Review of a minibinder against a bacterial cupin type-2 domain-containing protein

Target sequence: MSNLFTNLPNDLSNEVFTDLVTSHSVRIERIVSSGQSSPESGWYDQDENEWVLVLEGFGTIIFEDGTEKTLCKGDYLTIPAHQKHKVSKTDPDNLTIWLAVFY

Starting binder sequence: DPEARARERVERLRRLAADLEAGRAEGYSYRYLYMNLKMVETLPGRAPGLSPEVRRRIEAVLARFREALRRWLAAR

Predicted structure:
């Protein structure tokens, strides 16, 4: 039995990505953020579809068309392959724990 | 065209590695760097028909990028 809320990283100067499942058809990651936000660098342009869920804290995703979506605890969304996006904000006061599924 | 897309992803990671080596990565978030690394790392599993030339480029750019990232993070 494993728990997404245990064995959290101590050093969060950068976000921490942990592979939970890796196969040719699906990849699942836990992501832990502590107030990180995107600088002005390039857009994420992924070859995989991404289904992402926030388990704790919050994160804001900005799309190239200017749409913003803030995900709080229990919120999820699917980002189709090649839909350009980036993470503009994560909770500055609490950890944000994300579960991302790539397919 | 999976081969063309793979070449594009490899070239993008190569340019990021060069930026890291030159100290020109201040505008990149760690997540952006990580995402580009994962895009190339997962190519062989997502596109098993890639040519041997592209597979060799994947291995080379991954080795270069990982070292560049390690050094850049250590120097900050």
């Amino acid at each position: 039995m494993s728990n997404l809320f245990t064995n959290l990283p101590n050093d969060l100067s950068n976000e921490v990505f942990t592979d939970l499942v890796t196969s040719h058809s699906v990849r699942i990651e836990r992501i832990v953020s502590s107030g990180q936000s995107s600088p002005e660098s390039g857009w994420y342009d992924q070859d995989e579809n991404e289904w992402v869920l926030v388990l704790e804290g919050f994160g804001t995703i900005i799309f190239e068309d200017g749409t913003e979506k803030t995900l709080c605890k229990g919120d999820y969304l699917t980002i189709p392959a090649h839909q350009k996006h980036k993470v503009s904000k994560t909770d500055p006061d609490n950890l944000t724990i994300w579960l991302a599924v790539f397919y | 065209d999976p081969e063309a897309r793979a070449r594009e992803r490899v070239e993008r990671l190569r340019r990021l590695a060069a930026d890291l080596e030159a100290g020109r990565a201040e505008g990149y978030s760690y997540r952006y760097l990580y995402m580009n690394l994962k895009m190339v790392e997962t190519l062989p599993g997502r596109a098993p028909g890639l040519s041997p030339e592209v597979r060799r480029r994947i291995e080379a750019v991954l080795a270069r990028f990982r070292e560049a990232l390690r050094r850049w993070l250590a120097a900050r």

All structures and binding changes described here were predicted by computation, and none was checked by measurement.

Round 1 was R9K/Y34E. Binder R9 had formed salt bridges with target D45 and D47, while Y34 lay against target F17 and hydrogen-bonded to target E29. The resulting binder was predicted to grip far less firmly than the starting design. It could not be placed reliably, but a glutamate beside target E29 would plausibly be repelled.

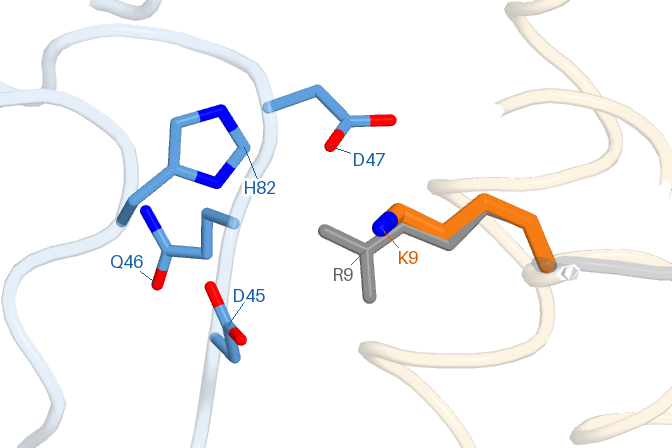
R9K overlaid on the earlier pose near target D45 and D47, with the old side chain gray, the new one orange and target residues blue. These views use one predicted model apiece and draw its polar contacts as dashes; the discussion ignores those that don't recur across predictions.

Round 2 tried R31E/Y34S/M35Q on the binder's second helix. R31 had paired with target E15 and rested on target F17, Y44 and V87; Y34 met target F17 and E29, and M35 met target Q46. Against the running best, predicted affinity fell sharply. No dependable pose emerged, though reversing the charge facing target E15 was a likely contributor.

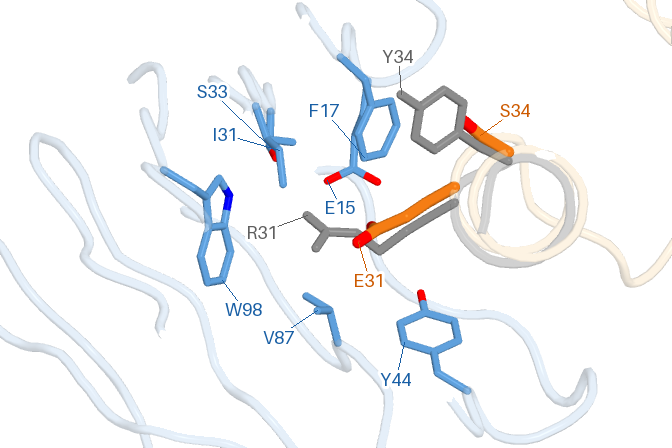
R31E and Y34S overlaid on the earlier pose, with target E15, F17 and Y44.

Round 3, Y30S/R31G/Y32W, replaced a consecutive stretch: Y30 against target N14 and F17, R31 paired with target E15, and Y32 along target G42, W43 and Y44. In the modelling, this hurt binding badly and left the pose uncertain. Serine and glycine probably removed too much cover from target F17.

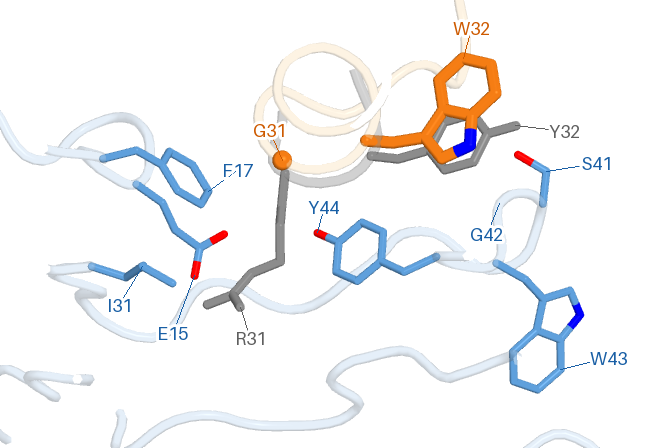
R31G and Y32W near target E15, F17 and W43.

Round 4 was G27F/R76E. Binder G27, in a loop, had made a backbone hydrogen bond with target S41, and R76 grazed target N14. This sequence was predicted to bind much more loosely. With no trustworthy pose the cause stayed unclear, although the loop may need glycine's flexibility.

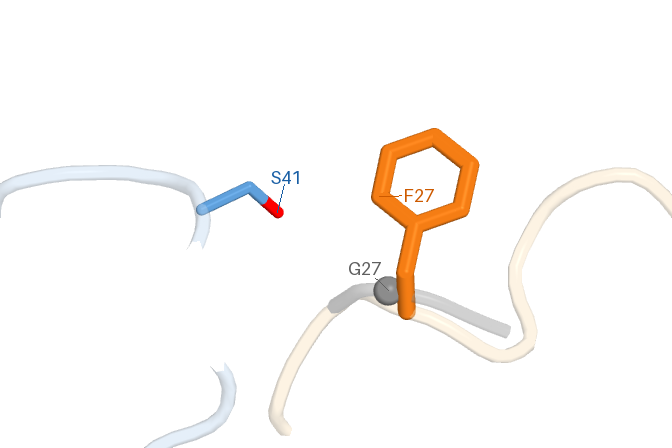
G27F beside target S41.

Round 5 combined R5A/M39I. Binder R5 had touched target H82 and paired with target D47, and M39 lay against target Q46 and D47. Our model estimated that binding diminished. A5 made no lasting contact, I39 kept only target Q46, and binder R46 lost its salt bridge to target D47. Branched isoleucine may have fitted this loop less well than flexible methionine.

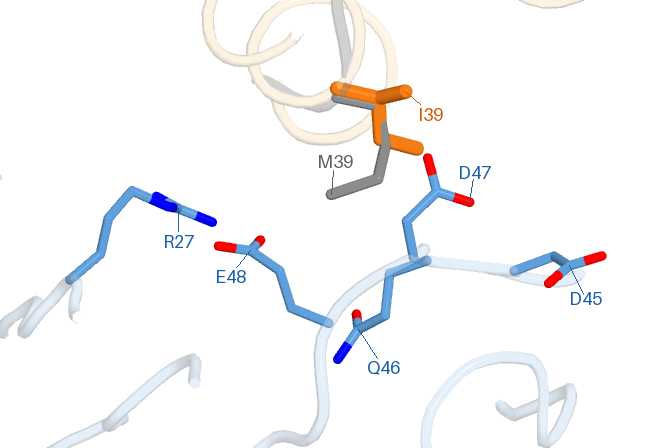
M39I with target Q46, D47 and E48.

Round 6, R31M/G45S, changed the binder arginine paired with target E15 and a glycine that brushed target H24. It yielded a far weaker predicted grip and no reliable pose. Methionine offers similar length without the charge, suggesting that packing alone was insufficient, though G45S may have contributed.

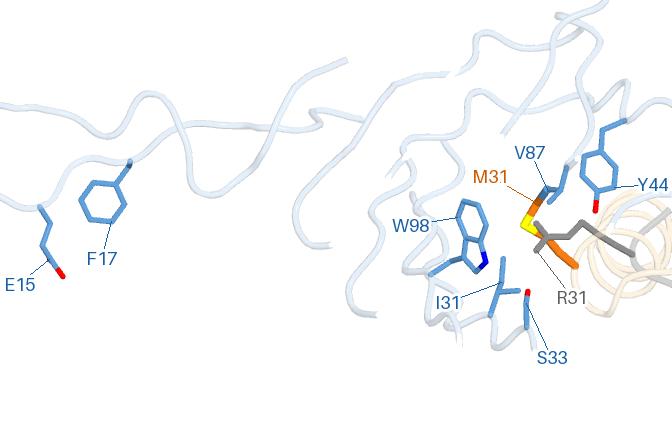
R31M with target E15, F17 and V87.

Round 7 was R5T/Y32T/T42E. Binder R5 had engaged target D47 and H82, Y32 covered target G42 through Y44, and T42 touched target R27. Computed affinity dropped far below the running best, and the placement was uncertain. One possible cause was that threonine could not replace the ring's broad surface.

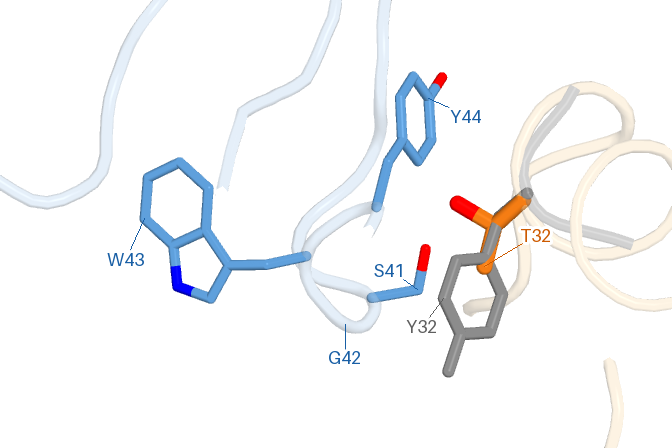
Y32T overlaid on the earlier pose near target G42, W43 and Y44.

Round 8 tested Y32F/M35R, at the binder ring over target G42 through Y44 and the methionine against target Q46. The pair was predicted to help binding and became the running best. F32 kept the same contacts without a hydroxyl. R35 reached target F17 and F102 and formed salt bridges with target E29 and E50, while binder Y34 let go of target E29. Those charge pairs probably outweighed the nearby positive target R27, though neither mutation was tested alone.

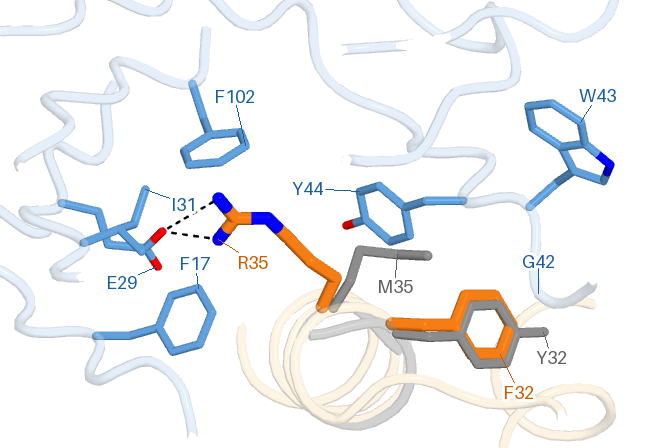
M35R and Y32F with target F17, E29, W43 and F102.

Round 9 was N36P/R46S. Binder N36 had no stable target contact, while R46 paired with target D47 and touched target E48. The sequence bound more loosely in the prediction. P36 also stayed clear of the target, S46 only skimmed target H24, and binder R9 and R35 lost their salt bridges to target D45 and E50, respectively. Both the missing charge and a helix-disrupting proline could have been responsible.

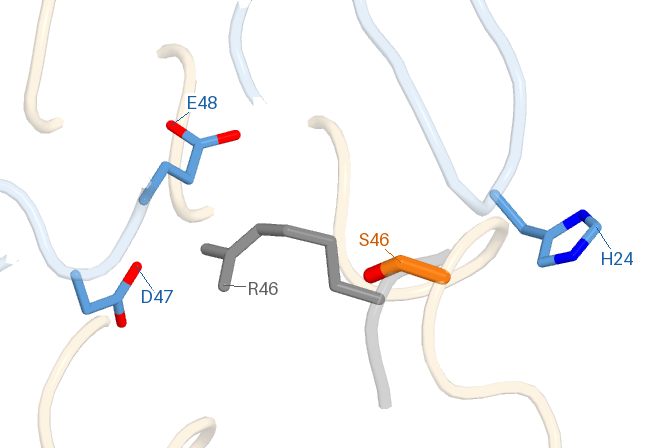
R46S near target H24, D47 and E48.

Round 10 introduced E26Q/R31N. Binder E26 had grazed target P39, and R31 paired with target E15 while contacting target F17 and V87. Our model estimated a large loss of binding. Q26 made no lasting contact. N31 still touched target F17 and hydrogen-bonded to target E15, but lost the salt bridge and the reach to V87. Binder R12 gained a salt bridge to target D45, apparently too little to replace a long, positive side chain at 31.

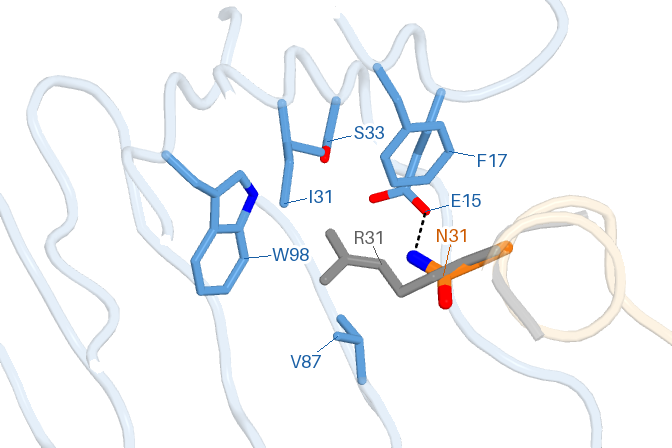
R31N with target E15, F17 and V87.

Round 11 was S29E/Y34R/M39Q. Binder S29 had rested on target S38, Y34 on target F17, and M39 on target Q46 and D47. This binder was predicted to grip more firmly and became the running best. Binder E29 hydrogen-bonded to target S38 and Y44, despite the like charge of target E15 nearby. R34 kept target F17 and added salt bridges to target D19 and E29. Q39 hydrogen-bonded to target E48 and the backbone of target D47, and binder R35 gained a hydrogen bond to target Q46. Long polar side chains seemed to suit this acidic surface, but the credit could not be divided.

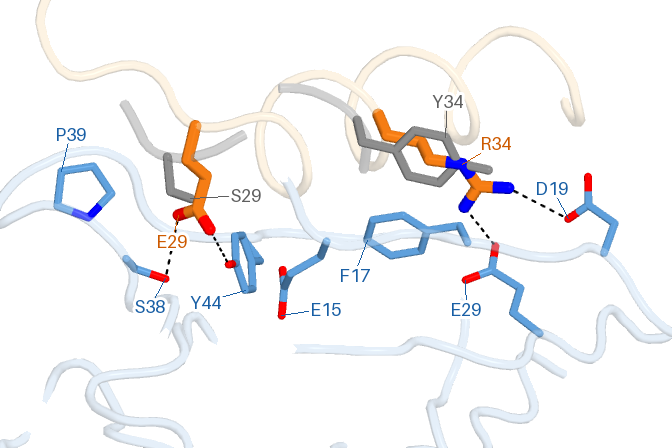
S29E and Y34R with target F17, D19, E29, S38 and Y44.

Round 12, G45T/R46N, altered the binder glycine near target H24 and the arginine against target D47 and E48. Relative to the running best, it greatly lowered predicted affinity and gave no credible pose. Losing the salt bridge to target D47 would fit round 9, while crowding at position 45 would fit round 6.

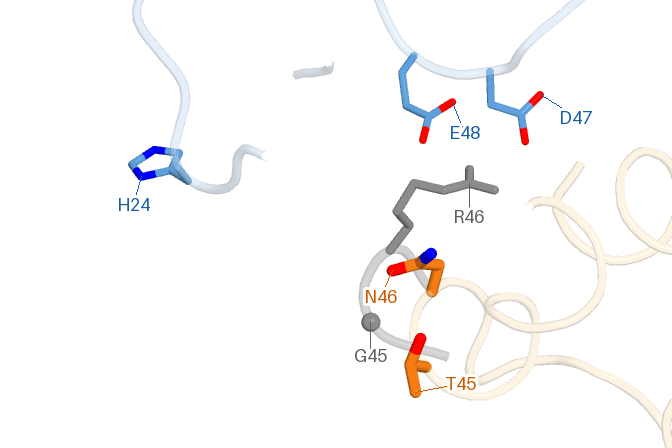
R46N and G45T near target H24, D47 and E48.

Round 13 tried R5P/L20M/A47H. Binder R5 had paired with target D47, while L20 and A47 had no stable target contacts. The combination helped computed binding and was carried forward. None of the new residues engaged the target, and binder R9 lost its salt bridge to target D45, so the contacts did not explain the gain. R5 was evidently dispensable in this background.

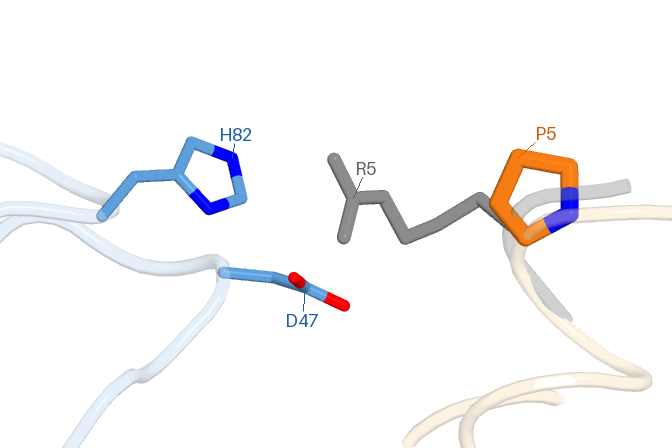
R5P near target D47 and H82.

Round 14 was Y28T/F32I. Binder Y28 had brushed target S41, and F32 lay along target G42, W43 and Y44. The sequence was expected to bind more loosely. T28 just grazed target P39, and I32 lost target W43 while keeping its neighbours. New salt bridges from binder R12 to target D45 and binder R46 to target E48 did not compensate, suggesting that a flat ring fitted position 32 better.

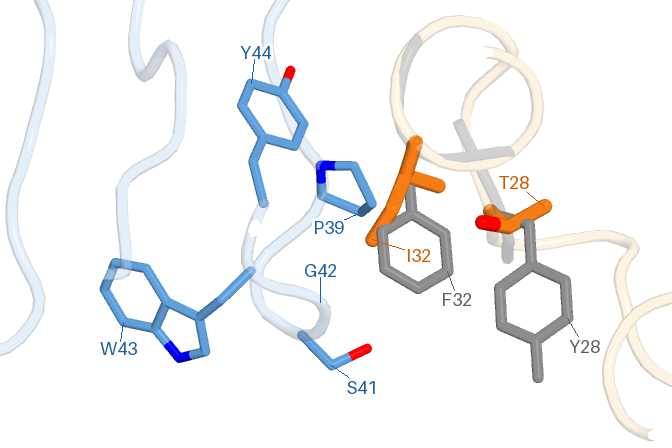
F32I and Y28T with target P39, G42, W43 and Y44.

Round 15 combined R12Y/Y28R/R35H. Binder R12 and Y28 had lightly touched target D45 and S41, respectively, while R35 engaged target Q46, E50 and F102. Our model estimated that binding diminished greatly. Y12 made no lasting contact, and R28 remained peripheral. H35 rested on target Y44 and Q46 without reaching target E50 or F102, and binder E29 lost target Y44. Histidine was probably too short and too weakly charged to replace arginine.

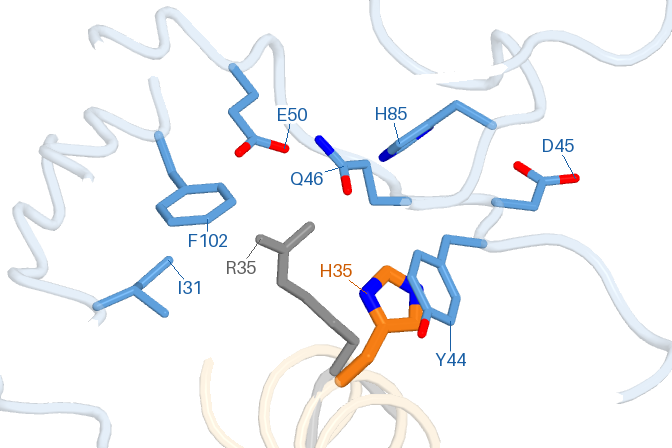
R35H with target Y44, Q46, E50 and F102.

Round 16 was R9L/R12L/K38I. Binder R9 had bonded to target D47 and the backbone of target D45, R12 grazed target D45, and K38 paired with target D19 beside target R27. The predicted grip was far weaker. Neither leucine held the target, and I38 kept only target R27. Stripping positive charge from positions facing acidic residues likely caused the loss.

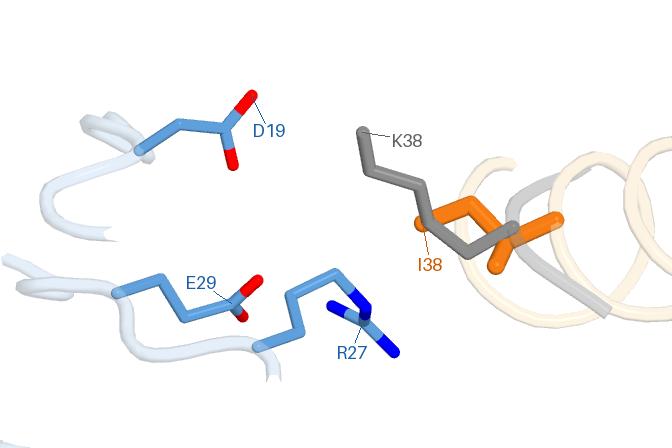
K38I near target D19, R27 and E29.

The best design overall came from round 13 and carried R5P/L20M/S29E/Y32F/Y34R/M35R/M39Q/A47H. It was predicted to bind far better than the start, with a confidently modelled interface.

Final binder sequence: DPEAPARERVERLRRLAADMEAGRAEGYEYRFLRRNLKQVETLPGRHPGLSPEVRRRIEAVLARFREALRRWLAAR

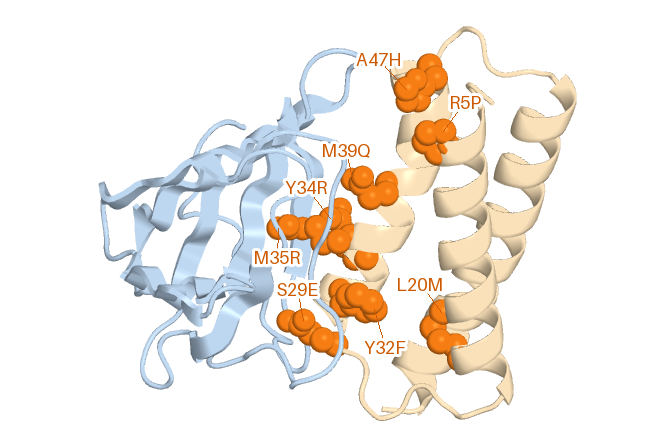
The whole final complex, with the target pale blue, the binder pale orange and side chains that differ from the start as orange spheres.

The predictions favored long, positive binder side chains, mostly on the second helix, facing the target's acidic residues: R31 to target E15, R34 to target D19 and E29, R35 to target E50, K38 to target D19, and R9 and R46 to target D47. Binder R31 had the strongest support, since every variant replacing it suffered a large predicted loss. The favored packing placed binder Y30, R31 and R34 over target F17, with phenylalanine at 32 along target G42 through Y44. Hydrogen bonds completed the interface, from binder G27 to target S41, binder E29 to target S38 and Y44, and binder Q39 to target D47 and E48.

The predictions argued against acidic or short residues at binder positions 31, 34 and 35, nonaromatic residues at 32, and loss of charge at 9, 38 or 46. Variants replacing binder G27 or G45 also fared poorly. Because every round changed several residues together, these preferences remained inferences about individual positions.